The target was the enamine deaminase RidA from Alphaproteobacteria.

Target sequence: MPLSRGVAAGGFIFVSGQLGFGPDGELVEGGVSVQTQKTLLNIEAILQQAGATLDDVVKVTGWLASETDFPLFNEVYGAFFKFSPPARSMVVSKLLIPGALVELEAVAVCKT

Starting minibinder sequence: DYANMTPEEMMAEIEKIVEEAAKAGKKTKDRYKLYRLAAQKYFDFAAVLRKRIKDPNIDEKEREGYKEFLKNLKEIYLKMMAALLAQ

Predicted starting complex, target first:
Amino acid sequence: MPLSRGVAAGGFIFVSGQLGFGPDGELVEGGVSVQTQKTLLNIEAILQQAGATLDDVVKVTGWLASETDFPLFNEVYGAFFKFSPPARSMVVSKLLIPGALVELEAVAVCKT
Amino acid sequence: DYANMTPEEMMAEIEKIVEEAAKAGKKTKDRYKLYRLAAQKYFDFAAVLRKRIKDPNIDEKEREGYKEFLKNLKEIYLKMMAALLAQ
């Protein structure tokens, strides 16, 4: 795919939309709860390569395959963004990867 | 690199992180960071174990041992996530 997983520019790190892919390249089992967990961990793994963590995220944009998943998605999301939650936009949309229930992209502040 | 870790080493690493998280105060950044670290390790170790399970060159006793260990590891992960969500 013609994209970078993360791009640092202007004091920010822009993380491409992540899905709940495990290290084996398969979507994790366990529905929107486990897919959200892995999606957020994938974002953090990218941030960690730039010396940042989820605590440095200031904006999240997200897509859910179904509105009925929002309460369970939001429960997991809140646990991962317990402290200083970022600005957030969420919508329902068809996702490009079959079986994907959630996709998130993030913007974080660079560490010096 | 996790490729050479034994199941016992994998379990010990996750248990150590979970113990450190338990010692950190409830609803602290340190506890949440440790839970996220343990979750990352779970998914990495599970992927390694699944690759070993699919290897046609191991014997069936080894394969069944990895399957049982993967089941035990998943149980620990699910308990950890339930505790995180309950905070």

All structures and outcomes described here were computed, and none was measured in an experiment.

Design 1 made p.Pro7Lys + p.Glu19Ala + p.Leu85Lys in the starting binder, and predicted binding was about the same. Binder positions 7 and 19, in helix 1, had no stable contact with the target before or after. In helix 3, Leu85 had rested against target Glu75 and Val76, whereas lysine kept only Glu75, without forming a salt bridge. Binder Tyr32 also lost target Ala79. The starting design remained the running best.

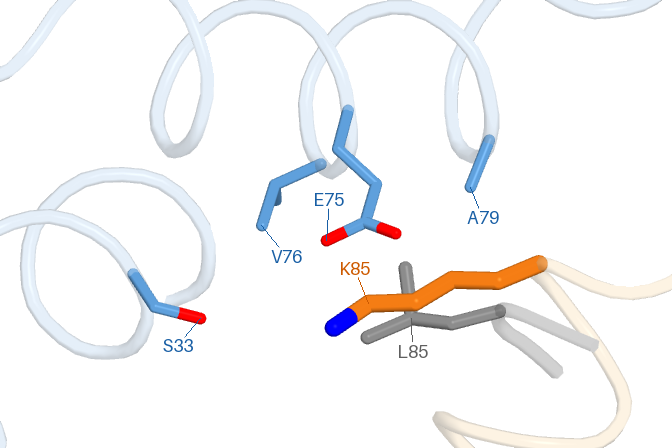
The p.Leu85Lys site is shown with the old side chain in gray, the new one in orange and target residues, including Glu75 and Val76, in blue. The close-ups each come from a single predicted structure, whose polar contacts are dashed; only those that persist from model to model count as bonds in the text.

Design 2, p.Lys27Arg + p.Arg36Phe + p.Phe43Leu, gave a large predicted loss and could not be placed reliably on the target. Binder Lys27, in a loop, had only grazed target Phe83. In helix 2, Arg36 had formed a salt bridge with target Glu44 and lain against Leu54 and Phe80, while binder Phe43 nestled among target Val28, Val34, Lys38 and Leu41. Phenylalanine cannot supply arginine's charge, and leucine offers less surface than an aromatic ring, so either change could have been costly.

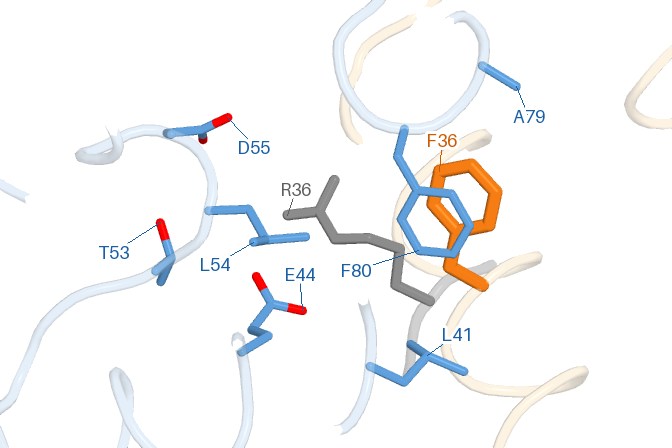
Binder p.Arg36Phe is shown with target Glu44, Leu54 and Phe80.

With p.Lys29Arg + p.Phe43Met + p.Asp44Glu, design 3 had much weaker predicted binding and no dependable bound structure. Binder Lys29 had leaned on target Phe83, and binder Asp44 had just brushed target Pro23. Both of those substitutions preserved charge, which cast suspicion on position 43, where flexible methionine might have filled the largely nonpolar site less well than a rigid ring.

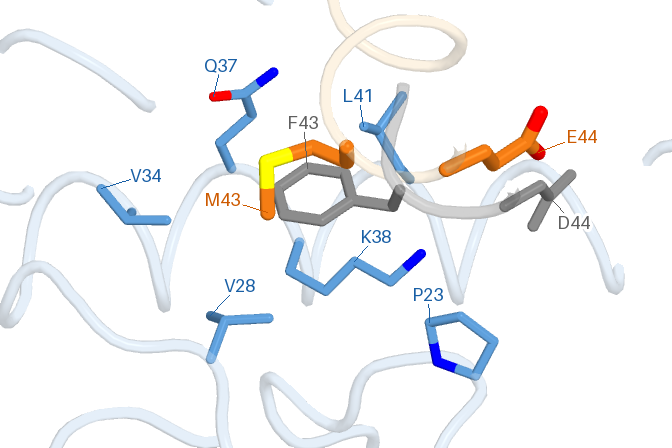
Binder p.Phe43Met + p.Asp44Glu is shown with target Pro23, Val28, Val34, Lys38 and Leu41.

Design 4 carried p.Arg36Glu + p.Tyr77Leu + p.Leu84His and was strongly disfavored by the calculation, leaving its placement uncertain. Glutamate at binder position 36 would have faced the like charge of target Glu44. In helix 3, leucine could not reproduce the hydrogen bond from Tyr77 to target Gln37, and histidine added polarity where binder Leu84 had lightly touched target Ala79 and Phe80. Any of these might have contributed.

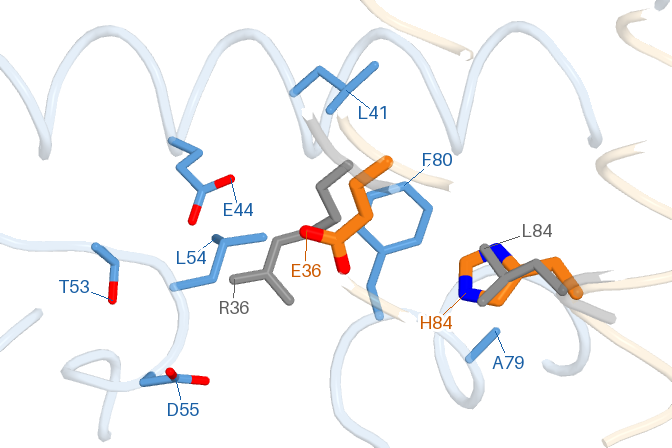
Binder p.Arg36Glu + p.Leu84His is shown with target Glu44, Leu54, Ala79 and Phe80.

For design 5, p.Lys33Arg + p.Phe43Ile + p.Ala47Ser, computed binding went far down, and no trustworthy complex emerged. Binder Lys33 had paired with target Asp55, as arginine could in principle also do, and binder Ala47 had sat against target Pro23, a nonpolar neighbor perhaps less suited to serine. Branched isoleucine probably mimicked the flat ring of Phe43 poorly, although that substitution was not tested alone.

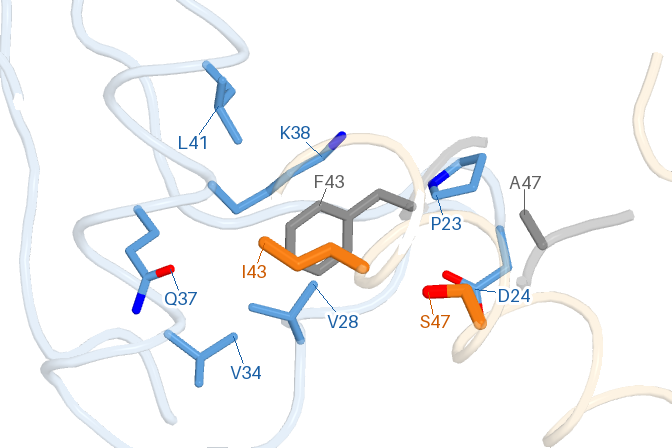
Binder p.Phe43Ile + p.Ala47Ser is shown with target Pro23, Val28, Val34, Lys38 and Leu41.

Design 6 introduced p.Lys27Arg + p.Tyr32Asn + p.Gln87Ala, with an essentially neutral predicted effect. In helix 2, Tyr32 had covered target Ala79, Lys82 and Phe83, but asparagine scarcely reached Ala79, and binder Arg27 made no lasting contact. Other contacts may have compensated: binder Ala87 formed a backbone hydrogen bond with target Lys82, and binder Thr28, Lys29 and Leu84 settled against target Phe83, Asp55 and Phe80, respectively. The running best was unchanged.

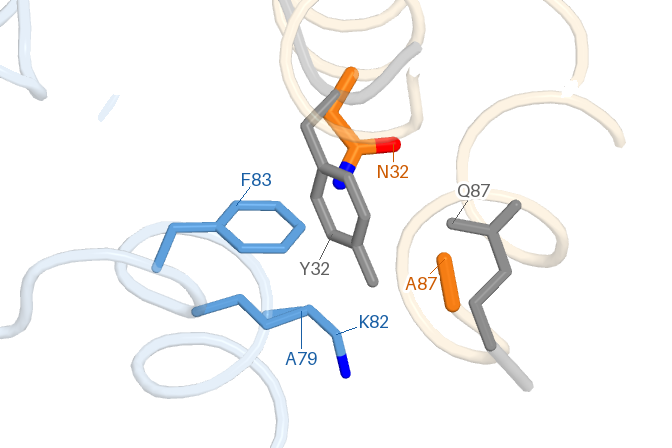
Binder p.Tyr32Asn + p.Gln87Ala is shown with target Ala79, Lys82 and Phe83.

In design 7, p.Lys29Ala + p.Val48Lys + p.Met81Glu, the predicted effect was strongly negative, and the binding geometry was unresolved. Binder Val48 had no regular partner on the target. Alanine removed most of the side chain with which binder Lys29 had met target Phe83. Binder Met81, in helix 3, had packed against target Gln37 and Phe80, and partly burying a carboxylate there would probably have been expensive.

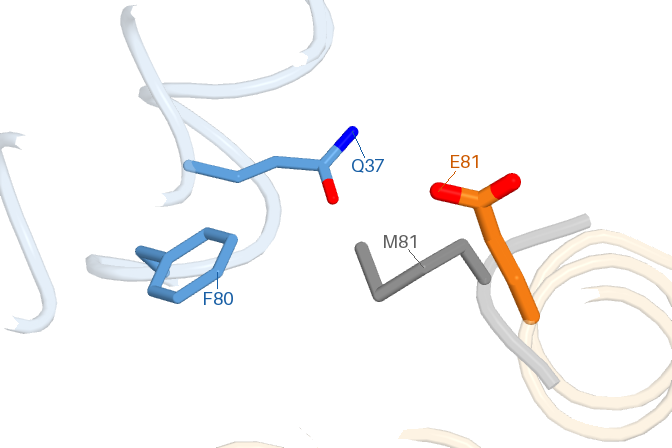
Binder p.Met81Glu is shown with target Gln37 and Phe80, with the variant laid onto the earlier design's pose.

Design 8, p.Tyr32Lys + p.Gln40Lys + p.Met80Val, brought a large predicted loss, again without a credible bound arrangement. Binder Gln40 had skimmed target Leu41 and Ala45, and binder Met80 had made no consistent contact. Since asparagine had been tolerated at position 32, loss of the ring seemed an insufficient explanation. A positive charge near target Lys82 was one possible cause, but the other substitutions could not be excluded.

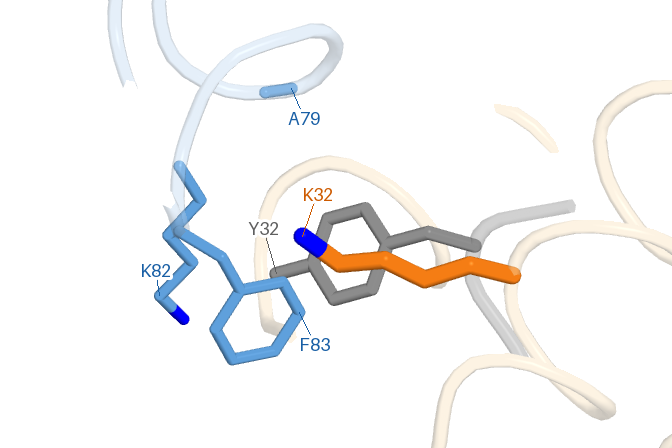
Binder p.Tyr32Lys is shown with target Ala79, Lys82 and Phe83.

Design 9 combined p.Lys29Phe + p.Arg36Tyr + p.Leu84Tyr, and predicted binding was far weaker, with no reliable position on the target. Aromatic rings replaced the binder side chains that had met target Phe83, Glu44 and the Ala79–Phe80 patch, respectively. Tyrosine at position 36 could not preserve the salt bridge, and the added bulk may have crowded these sites.

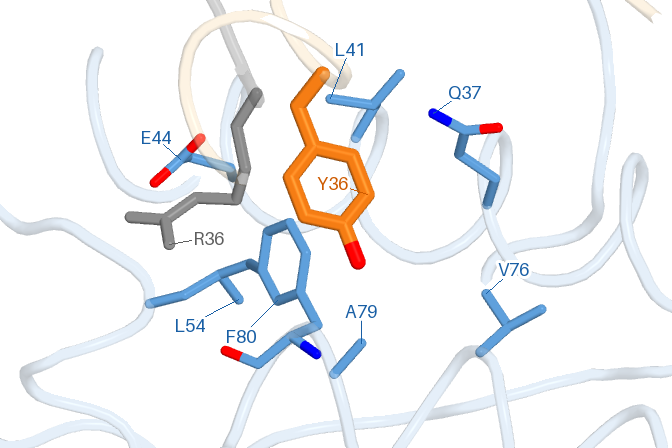
Binder p.Arg36Tyr is shown with target Leu41, Glu44, Leu54 and Phe80.

After p.Lys16Arg + p.Glu19Ala + p.Lys74Glu in design 10, computed binding hardly moved. None of these binder positions, in helices 1 and 3, engaged the target with either side chain, which probably explained why even a charge reversal was tolerated. The starting design was still the running best.

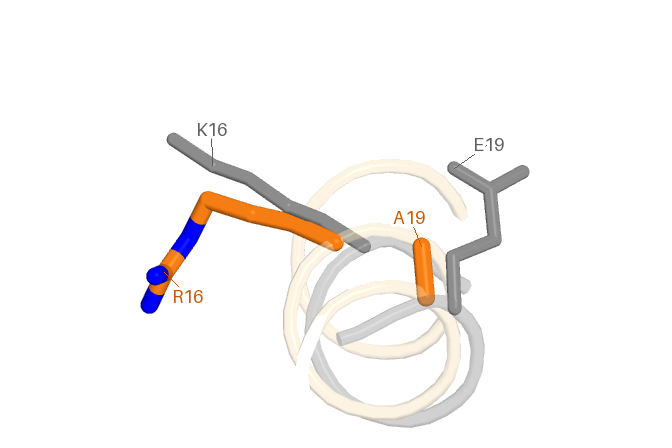
Binder p.Lys16Arg + p.Glu19Ala is shown, with no target residue near enough to draw.

Design 11, p.Thr28Ser + p.Ala39Leu + p.Leu85Lys, gave a predicted gain. Serine in the binder loop grazed target Phe83 as threonine had. In helix 2, Ala39 had hardly reached target Leu41, whereas the longer leucine packed against it. Binder Lys85 gave up target Val76 but this time formed a salt bridge with Glu75. Binder Tyr77 also came to rest on target Gln37, while binder Tyr32 lost target Ala79.

Because p.Leu85Lys had appeared in the neutral design 1, the added nonpolar contact at position 39 was an attractive explanation, though the salt bridge could have shared the credit. All three substitutions were carried forward in the new running best.

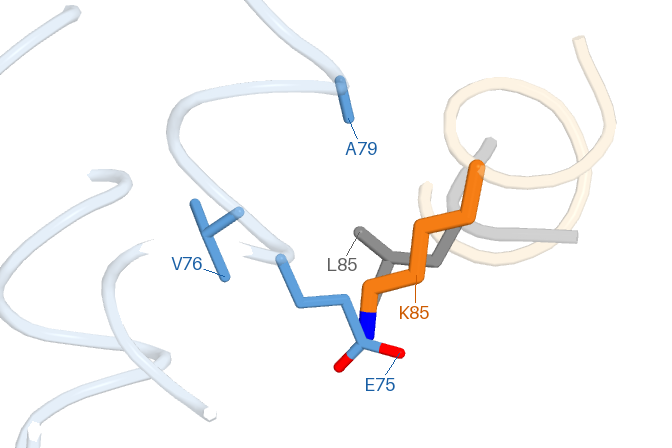
Binder p.Leu85Lys is shown with target Glu75, Val76 and Ala79.

Design 12 added p.Asn4Gly + p.Ala22Lys + p.Met80Ile, and predicted binding was stronger. These binder positions, in a loop, helix 1 and helix 3, had no persistent target contacts before or after. Elsewhere, binder Leu84 and Lys85 gained backbone hydrogen bonds with target Lys82. A subtle repositioning of the end of helix 3 was conceivable, but no direct contact tied it to a particular substitution. This design became the running best.

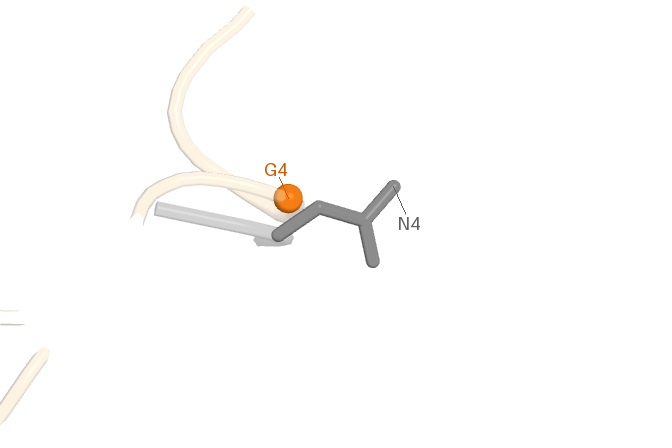
Binder p.Asn4Gly is shown, with no target residue within drawing range.

Design 13 added p.Pro7Lys + p.Val18Ile + p.Lys79Glu and was favored by the calculation. The changed residues, in helices 1 and 3, again stayed clear of the target, so any influence was presumably indirect. Binder Phe43 picked up target Gln37, binder Leu84 packed against target Phe80, and binder Ala86 made a backbone hydrogen bond with target Lys82, while binder Gln87 drew back from that lysine. The substitutions were kept, making this the running best.

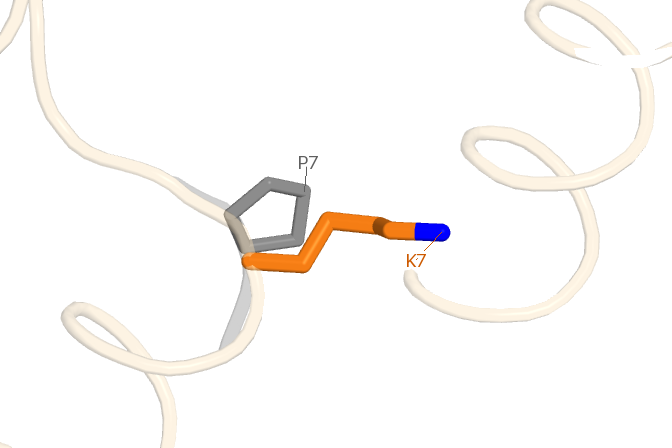
Binder p.Pro7Lys is shown, with no target residue close enough to appear.

With p.Tyr32Lys + p.Leu39Ala + p.Met81Ile in design 14, computed binding went down sharply from the running best. Binder Lys32 kept target Phe83 and hydrogen-bonded to the backbone of Ala79, but lost Lys82. Binder Leu39 had spanned target Leu41 and Phe80, whereas alanine only brushed Leu41. Binder Ile81 retained methionine's contact with target Gln37.

Binder Phe43 lost target Gln37, and the backbone bonds to target Lys82 from binder Leu84 and Ala86 disappeared, though Gln87 gained one. The result fitted a useful role for Leu39, but lysine at position 32 had also appeared in the disfavored design 8.

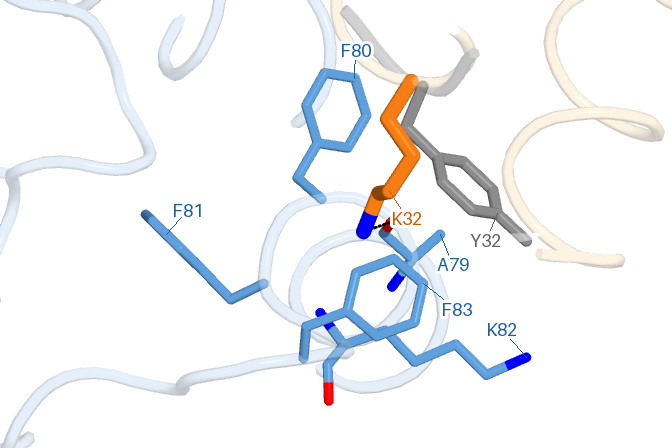
Binder p.Tyr32Lys is shown with target Ala79, Lys82 and Phe83.

Design 15, p.Leu84Phe + p.Lys85Arg + p.Gln87Asn, had a strongly negative predicted effect. Binder Phe84 lay against target Ala79 and Phe80, and binder Arg85 kept the salt bridge to target Glu75 without lysine's close packing. Both positions lost their backbone bonds to target Lys82, as did binder Ala86, although Asn87 formed one. Binder Gln40 gained target Leu41, and binder Phe43 lost target Gln37. The bulkier side chains may have unsettled the helix end.

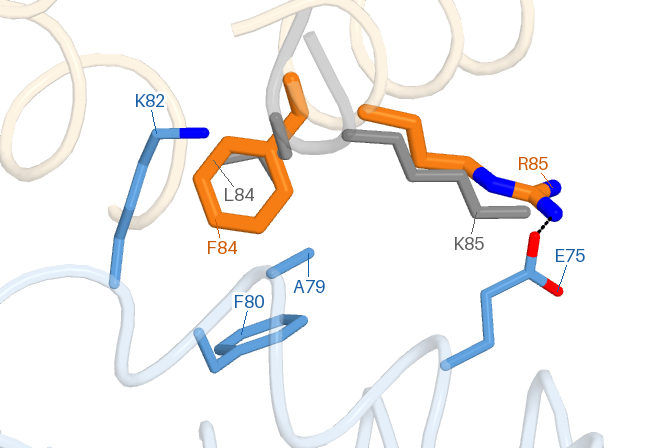
Binder p.Leu84Phe + p.Lys85Arg is shown with target Glu75, Ala79, Phe80 and Lys82.

For design 16, p.Ala47Thr + p.Leu84Asn + p.Gln87Asn, predicted binding was much weaker. Binder Thr47 reached target Asp24 as well as Pro23, and binder Asn87 only grazed target Lys82, as glutamine had. Polar Asn84 kept the backbone bond to Lys82 but no longer packed against target Phe80. Binder Leu39 lost target Leu41 and Phe80, and binder Phe43 lost target Gln37. A new hydrogen bond from binder Tyr32 to target Lys82 apparently could not offset this looser packing.

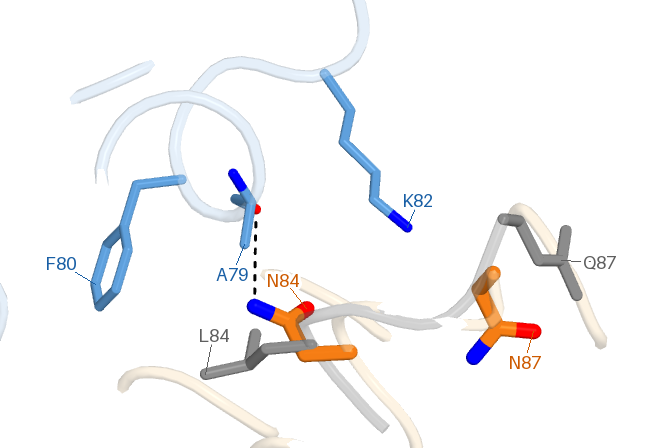
Binder p.Leu84Asn + p.Gln87Asn is shown with target Ala79, Phe80 and Lys82.

Design 17, p.Arg36Lys + p.Phe43Trp + p.Met81Leu, produced a large predicted loss. Binder Lys36 retained target Phe80 and the salt bridge to Glu44 but lost Leu54. Binder Trp43 reached target Pro23 while giving up Gln37 and Leu41, and binder Leu81 still met Gln37. Binder Leu39 also lost target Leu41, binder Tyr32 moved from target Lys82 to Phe80, and the salt bridge to target Asp55 passed from binder Lys33 to Lys29. Helix 2 seemed to have shifted, suggesting that preserving charge and aromatic character was not enough without the matching shapes.

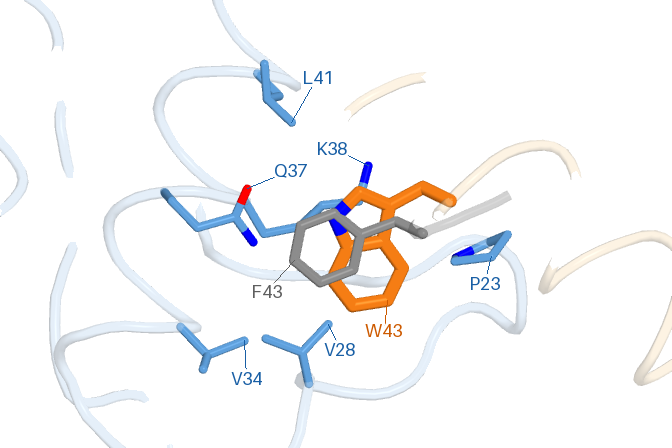
Binder p.Phe43Trp is shown with target Pro23, Val28, Val34, Gln37, Lys38 and Leu41.

The best design overall was design 13, which accumulated the substitutions of designs 11, 12 and 13. Its predicted binding was far stronger than that of the start, and its interface was modelled with confidence.

Final binder sequence: DYAGMTKEEMMAEIEKIIEEAKKAGKKSKDRYKLYRLALQKYFDFAAVLRKRIKDPNIDEKEREGYKEFLKNLKEIYLEIMAALKAQ

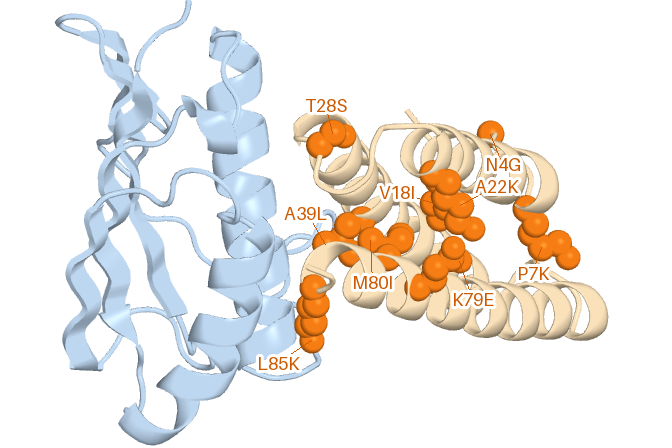
The whole final complex is shown with the target in pale blue, the binder in pale orange and the side chains that differ from the start as orange spheres.

Although substitutions were always tested in groups, the predictions favored a consistent pattern. On binder helix 2, they favored phenylalanine at 43 amid target Val28, Val34, Gln37, Lys38 and Leu41, leucine at 39 against Leu41 and Phe80, and arginine at 36 pairing with Glu44 while lying along Leu54 and Phe80. Supporting contacts came from binder Lys33 at target Asp55, binder Ala47 at target Pro23, and binder Lys29 and Tyr32 at target Phe83, though asparagine was tolerated at 32.

On helix 3, the calculations favored Tyr77 and Met81 against target Gln37, leucine at 84 against target Phe80, and lysine at 85 near target Glu75, with the backbone of binder residues 84 to 86 hydrogen-bonded to target Lys82. Positions away from the interface, especially in helix 1, were more forgiving. The combinations they disfavored included those that replaced binder Arg36, Phe43 or Met81, even conservatively, put lysine at 32, shortened Leu39, or placed a polar or aromatic side chain at 84.